Side-chain requirements for a minibinder against a bacterial HepT-like protein

This site on a bacterial HepT-like domain-containing protein poses a problem of mixed chemistry: a binder must cover nonpolar side chains on several helices while accommodating the charged residues around them. Here an 85-residue helical minibinder is edited against it. All structures and binding effects are computed predictions, and none has been measured.

Target sequence: MIADELKEEVYIEIELIEGILREITSLRNDIADREPTTREKTAAAAFLAQFYGGIENILKRISKFYSIPLPAGDTWHMDLFKRFCAPSHTPLPELFDELL

Starting binder: RRRRRRRRREAIFEALAAFARAESEEEVIAALDAIERKAEEEDDDEDDRLLVLFLRLFKVIHRKGFDFSNPEAQPDRAIEILREA

Modelled complex:
């Protein structure tokens, strides 16, 4: 797989996240001045899961392409910060520049 | 004859790259805040609004916590997160 193919795959994942963000915007507008229904609460949880899943998919694609081990554990939001904040002997920051 | 605004896909990816350059959690939060402020200063187009929502949502999730292994058991927490972002 070449870097252009990785970039295309990442942009597809970003496009899916954008769709989820539009759904979240619509839901926020619908409940701005009222209590949400049970269906709306369920939808809110599903949208958050899809948002997180989209970010995780991007990281997995990049890690697989460059053979970079994924972080262990299930605390995804802290693992995401630590993944990108880790003192780097890996070229992740430079790889993002290549993909931009 | 001038320039085009950068596509939202590139802006979201640039936000992820800023994560990769930060050396601490404090720097990550500062970088997200800076990107958010810059996006809010620009034209009020959809691309910038979605980027801002992306950044705010990520920060609120970090602050409040959410169990992504069992999202359906946390409907009230999910609403709190969406409203705060």
């Amino acid at each position: 797989m070449i870097a252009d193919e990785l970039k295309e795959e990442v942009y597809i994942e970003i496009e899916l996240i954008e769709g989820i963000l539009r759904e979240i915007t619509s839901l926020r507008n619908d409940i701005a001045d009222r209590e949400p229904t049970t269906r709306e609460k369920t939808a809110a949880a599903a949208f958050l899961a899809q948002f997180y899943g989209g970010i995780e998919n991007i990281l997995k694609r990049i890690s697989k392409f460059y053979s970079i081990p994924l972080p262990a554990g299930d605390t995804w939001h802290m693992d995401l910060f630590k993944r990108f904040c880790a003192p780097s002997h890996t070229p992740l920051p430079e790889l993002f520049d290549e993909l931009l | 004859r001038r320039r085009r605004r950068r596509r939202r896909r590139e802006a979201i990816f640039e936000a992820l790259a800023a994560f990769a350059r930060a050396e601490s959690e404090e720097e990550v939060i500062a970088a997200l805040d800076a990107i958010e402020r810059k996006a809010e200063e620009e034209d009020d187009d959809e691309d910038d609004r979605l980027l801002v929502l992306f950044l705010r949502l990520f920060k609120v999730i970090h602050r409040k916590g959410f169990d992504f292994s069992n999202p359906e058991a946390q409907p009230d927490r999910a609403i709190e997160i969406l409203r705060e972002a």

Each round edits the template, the best design so far, and edits carry forward only when predicted binding improves. Edited residues always belong to the binder.

Round 1 makes F19Y, A20V, V28F and I79V. Initially F19, A20 and V28 share the target's aromatic patch of F81, F84 and F96, while I79 meets target I31, P36, K41 and A44. The predicted binding verdict is improved, and this becomes the template. Y19 now reaches target L59, L80 and R83, V20 meets target L92, V79 keeps target P36 and K41, and F28 has no stable partner. Helix 1 may fit better, but no single edit can be credited.

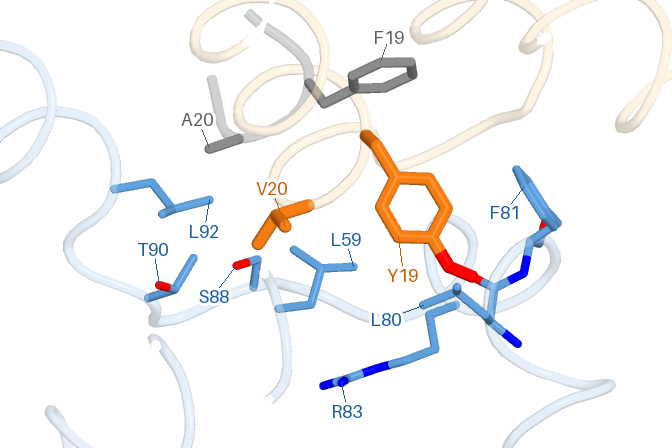
F19Y and A20V near target L59, L80, R83 and L92, with old side chains gray, new ones orange and target residues blue. The close-ups each come from a single predicted structure, whose polar contacts are dashed; the text counts only contacts that most of the models share.

Round 2 makes R8L, A17S, E46A and V79I. R8 and E46 form salt bridges with target E18 and R22 respectively, A17 lacks a stable partner, and V79 touches target P36 and K41. As a result of these edits, predicted affinity is lost. S17 meets target F96 and I79 regains target I31 and A44, but losing both salt bridges probably outweighs this packing.

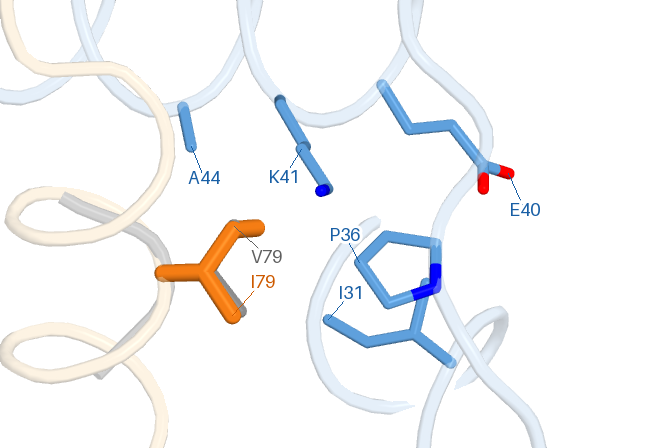
V79I near target I31, P36, K41 and A44.

Round 3 makes H62L and F68Y. H62 rests on target F81 and F84, and loop residue F68 on target L48, A49 and Y52. The variant is predicted to be affinity-preserving. L62 keeps target F81 and Y68 keeps target L48 and Y52, suggesting comparable nonpolar cover.

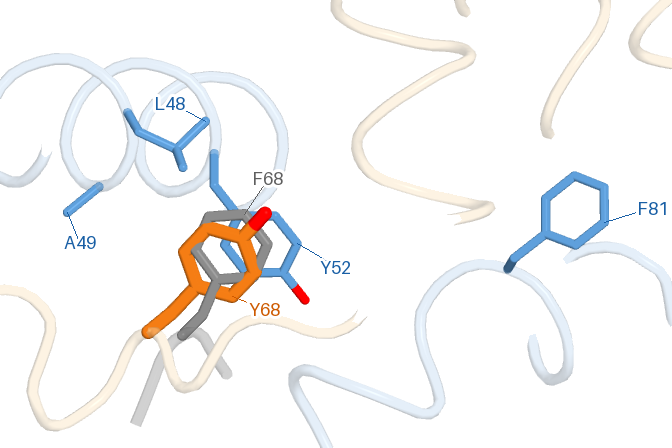
F68Y near target L48, A49 and Y52.

Round 4 makes Y19F and R21N. Y19 touches target L59, L80 and R83, and R21 touches target P93. The modelled binding verdict is steady. F19 lies against target L59, L80, F81 and F84, and N21 keeps the proline contact, so the tyrosine hydroxyl appears dispensable.

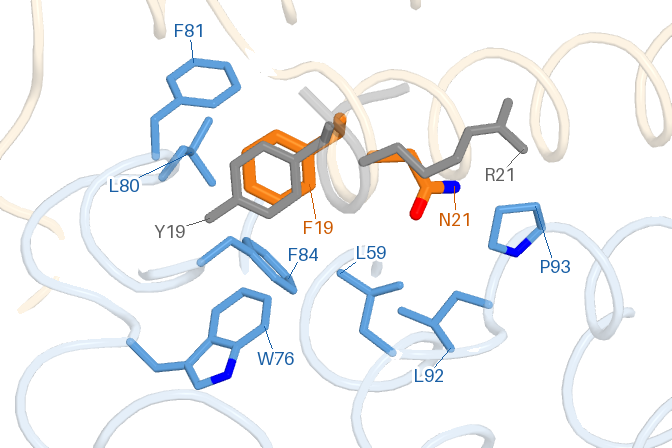
Y19F and R21N near target L59, F81, F84 and P93.

Round 5 combines A17L, Y19W, D47E and F58M. A17 and D47 have no lasting contacts, Y19 lies by target L59, and F58 meets target I55. As a result, computed affinity is neither gained nor lost. L17 reaches target L92 and F96 and W19 spans target I55, L59, L80 and F81, perhaps offsetting the loose fit of M58.

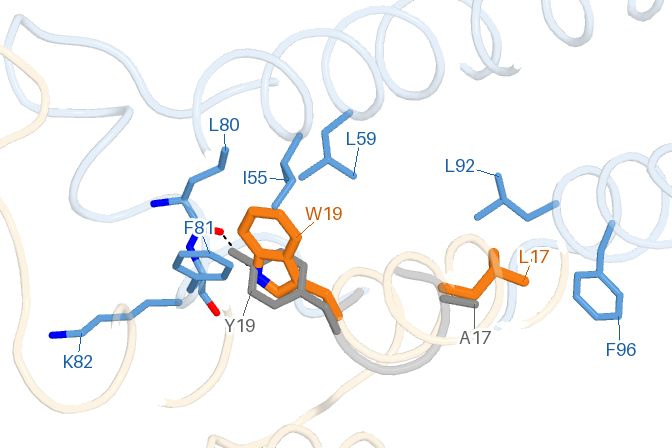
Y19W and A17L near target L59, F81, L92 and F96.

Round 6 makes F13V, R21I, P75D and A85E. F13 covers target V10, F96 and L99, R21 meets target P93, P75 meets target K41, and A85 grazes target R28. The prediction annotates this variant as affinity-preserving. The smaller V13 keeps only target F96, but a hydrogen bond from D75 to target T42 may compensate.

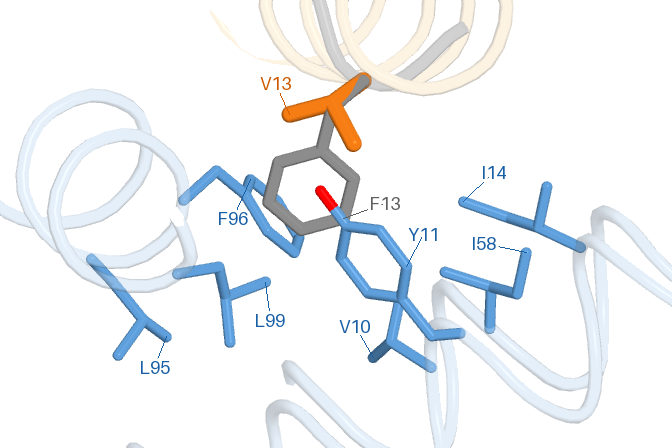
F13V near target V10, F96 and L99.

Round 7 makes E25A and L57I. E25 touches target F84, and L57, in helix 3, touches target L48 and F51. The predicted verdict is steady binding. A25 largely withdraws, while I57 trades target L48 for I24, apparently an even hydrophobic exchange.

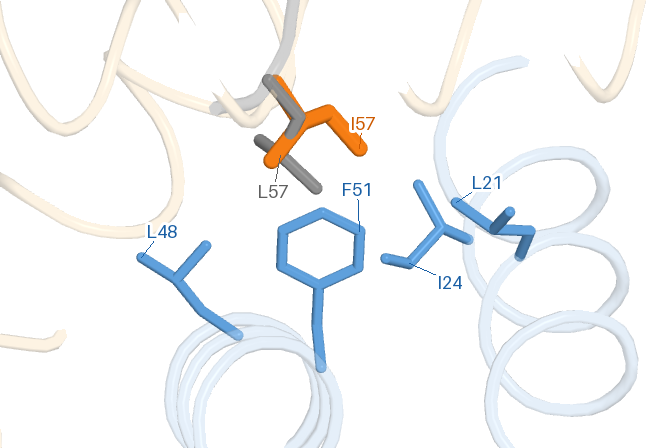
L57I near target I24, L48 and F51.

Round 8 makes L57M, S69Y, A78I and R83N. L57 meets target L48 and F51, S69 grazes target M78, A78 sits against target A44 and A45, and R83 hydrogen-bonds to the target backbone at I31 and R34. With these edits, affinity is predicted to fall. M57 keeps its partners, Y69 meets target H77 and I78 adds target L48, but N83 loses the backbone bonds. Asparagine's shorter reach and added bulk at position 78 are both plausible causes.

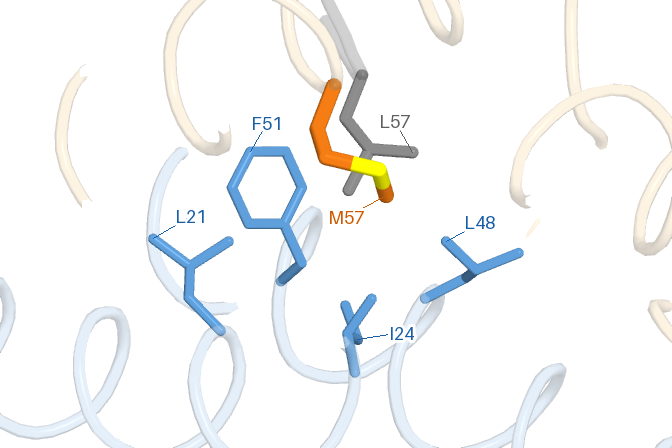
L57M near target L48 and F51.

Round 9 makes L16T and F58H. Both original residues touch target I55, and L16 also touches target I58. The variant is predicted to be affinity-lowering. T16 only brushes the target, while H58 lies on target F51 and I55. More polar side chains probably suit this greasy patch poorly.

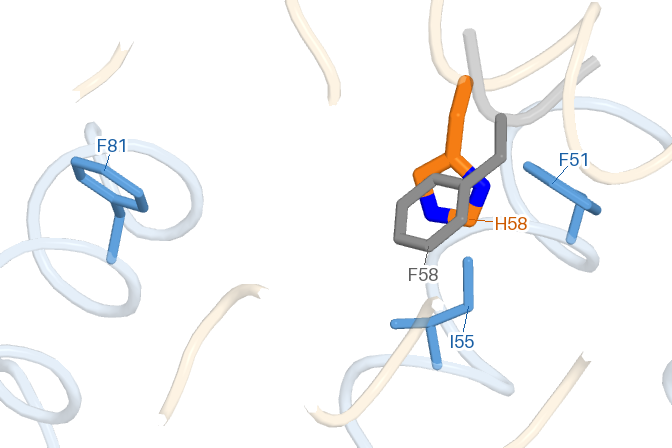
F58H near target F51, I55 and F81.

Round 10 combines R8E, E25P, L57F and F58L. R8 pairs with target E18, E25 touches target F84, and L57 and F58 together cover target L48, F51 and I55. The computed binding verdict is greatly worsened. The binder shifts, E8 and P25 disengage, F57 adds target L21 and I24, and L58 moves to target F51 and F96. Charge reversal beside target E18 and reshaped central packing may both contribute.

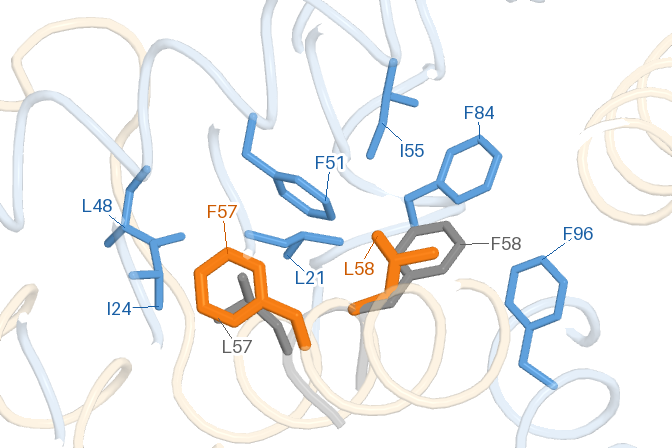
L57F and F58L near target L21, I24, F51 and F96.

Round 11 makes L57V, F58L, A78F and L82I. L57 and F58 cover target L48, F51 and I55, while A78 and L82, in helix 4, cover target I24, A44, A45 and L48. As a result, modelled affinity is lost. V57 gives up target L48 and L58 leaves target I55 for F81. The bulky F78 reaches target L48, possibly displacing binder I61 and F66, which both lose it.

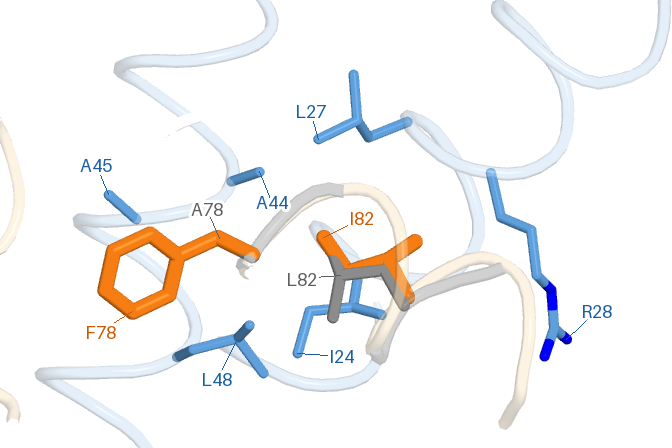
L82I and A78F near target I24, A44, A45 and L48.

Round 12 makes E10A, E23K, L50F and F66W. E10 touches target L100, E23 grazes target F84, L50 meets target L21 and R22, and F66 meets target L48. The prediction marks this variant as strongly affinity-lowering. F50 keeps only target R22, W66 moves to target A45, and binder E46 loses its salt bridge. The larger rings may fit poorly against the target's leucines.

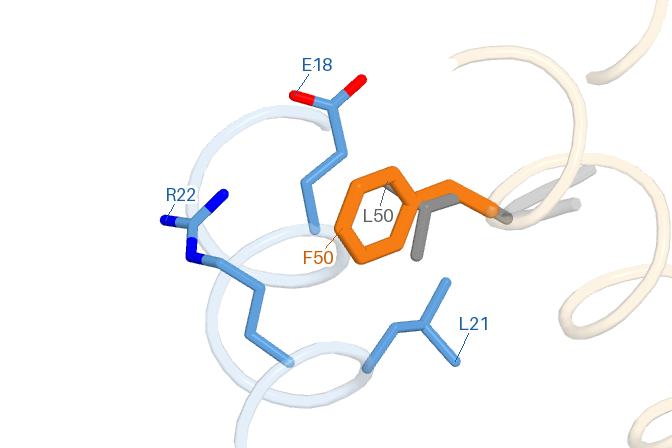
L50F near target E18, L21 and R22.

Round 13 makes R8H and A17M. R8 pairs with target E18 but lies near the like-charged target R22, and A17 is unengaged. The predicted binding verdict is steady. H8 loses contact, while M17 reaches target I62 and F96. New packing and reduced repulsion may balance the missing salt bridge.

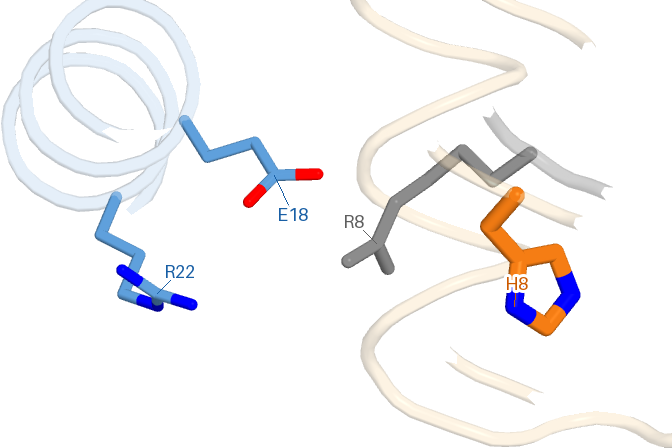
R8H near target E18 and R22.

Round 14 makes F13L and F68G. F13 covers target V10, F96 and L99, and F68 covers target L48, A49 and Y52. Affinity is expected to be neither gained nor lost. L13 meets target I14, F96 and L100. G68 hardly reaches the target, but binder F66 spreads onto target A45 and A49, perhaps substituting for the missing ring.

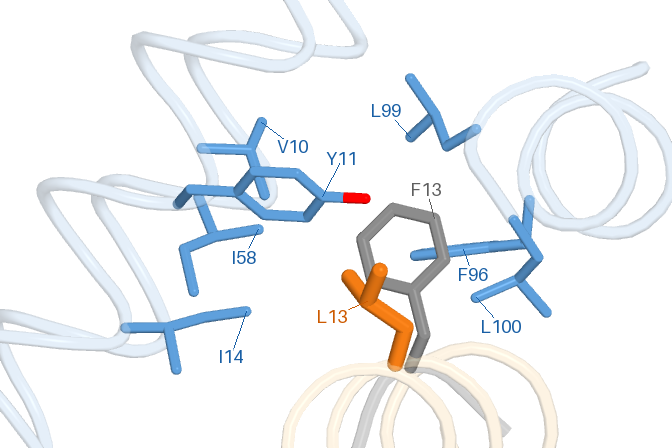
F13L near target I14, F96 and L100.

Round 15 makes E14D and F54R. E14 has no stable partner, whereas F54 sits among target I17, L21, F51 and I55. The variant is predicted to be strongly affinity-lowering. Neither new residue holds a contact, and the binder shifts. F54R is the likelier cause, since burying a charge in a hydrophobic pocket is costly.

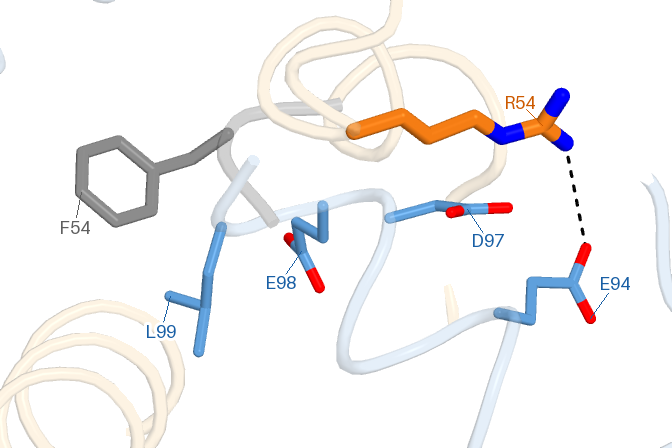
F54R near target E94, D97, E98 and L99, with the old binder overlaid on the new pose.

Round 16 combines R6L, Y19F, E23Y and L82Q. R6 is unengaged, Y19 lies by target L59, E23 grazes target F84, and L82 meets target I24, A44 and L48. The modelled binding verdict is steady. F19 keeps target L59 and Y23 reaches target P87. Q82 loses target L48 but hydrogen-bonds to target R28 and the backbone of target A44, which may pay for its polarity.

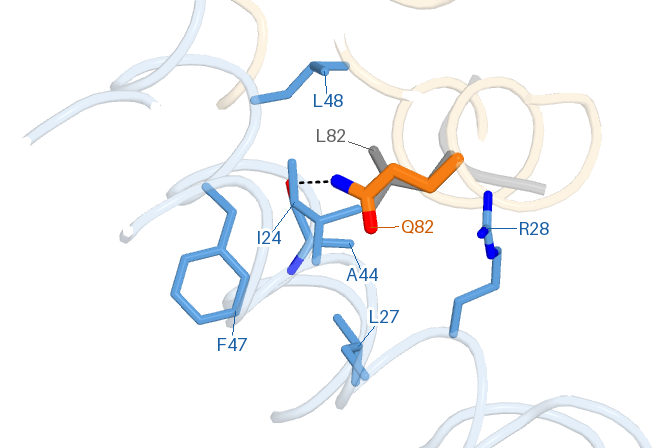
L82Q near target I24, R28 and A44.

Round 17 makes F13D, L16A, Y19R and A78D. The three helix 1 residues cover a target surface including I55, I58, L59 and F96, and A78 meets target A44 and A45. As a result of the edits, predicted affinity is lost. The binder repositions, with D13 hydrogen-bonding to target Y11, R19 to the backbone of target F84, and D78 touching target L48. These polar bonds probably cannot replace the hydrophobic packing.

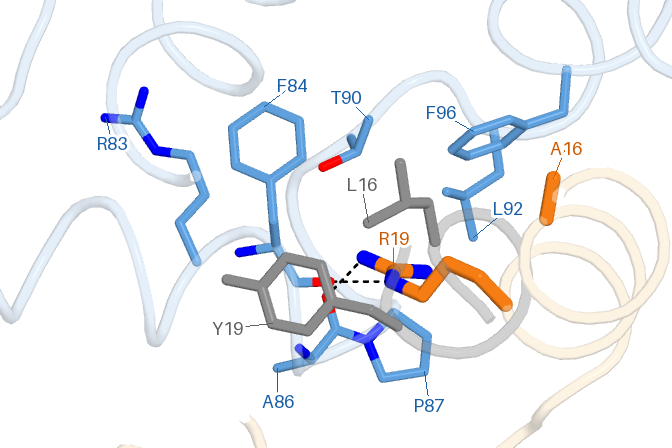
Y19R and L16A near target F84, P87 and F96, with the old binder overlaid on the new pose.

Round 18 makes A17E, Y19L, H62V and F68G. A17 is unengaged, Y19 touches target L59, L80 and R83, H62 touches target F81 and F84, and F68 touches target L48, A49 and Y52. The computed annotation is affinity-lowering. In a shifted pose, E17 hydrogen-bonds to target Y66, L19 keeps only target L59, and V62 and G68 make little or no contact. Removing several rings together may leave too little surface covered.

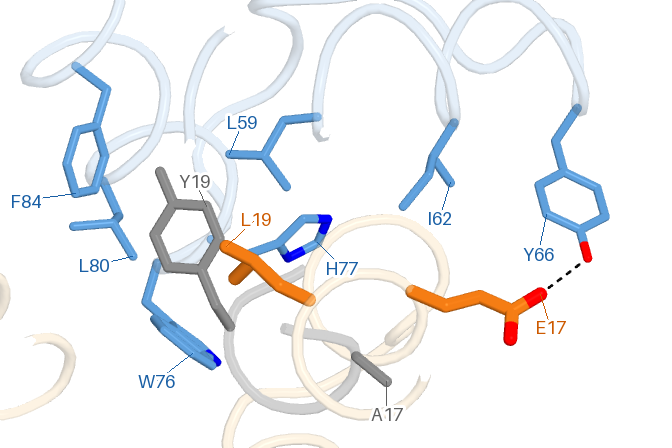
Y19L and A17E near target L59, I62 and Y66.

Round 19 makes R9Y and H62V. R9 touches target Y11 and pairs with target E15, while H62 rests on target F81 and F84. The predicted binding verdict is improved, and both edits enter the template. Y9 lies against target Y11, I14 and F96, V62 has no stable partner, and binder Y19 gains a hydrogen bond to target Y52. Aromatic packing by Y9 is a plausible explanation, although neither edit is tested alone.

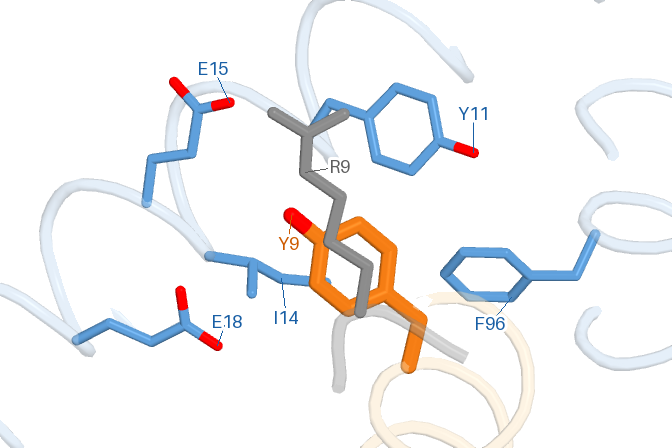
R9Y near target Y11, I14, E15 and F96.

The round 19 design is the best overall, carrying R9Y, F19Y, A20V, V28F, H62V and I79V. It is predicted to bind better than the start, with a confidently modelled interface.

Final binder: RRRRRRRRYEAIFEALAAYVRAESEEEFIAALDAIERKAEEEDDDEDDRLLVLFLRLFKVIVRKGFDFSNPEAQPDRAVEILREA

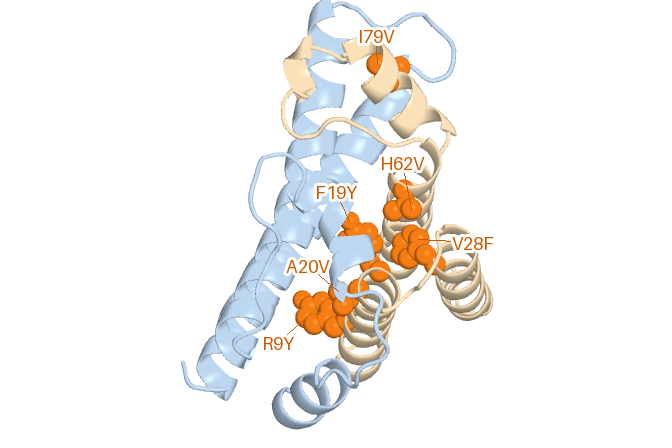
The final complex, with the target pale blue, the binder pale orange and side chains that differ from the start as orange spheres.

The predictions favor a hydrophobic center, with binder L16, L50, F54, L57 and F58 covering target I17, L21, L48, F51, I55 and I58. Isoleucine at 57 and methionine at 58 appear tolerated. On binder helix 1, they favor aromatic rings at 9 and 19 and a nonpolar residue at 13. Around the center, they favor keeping binder F66, a small residue at 78, an arginine at 83 that reaches the target backbone, and complementary charges at 8 and 46 facing target E18 and R22, though histidine at 8 can be accommodated. Binder positions 21, 62 and 68 appear more permissive.

Because every round combines edits, these assignments remain inferences. The predictions argue most against a charge at binder position 54, an acid at 8 and larger rings at 50 and 66, and they also disfavor polar residues at 16 and 58, bulk or charge at 78, and removing several aromatic contacts at once.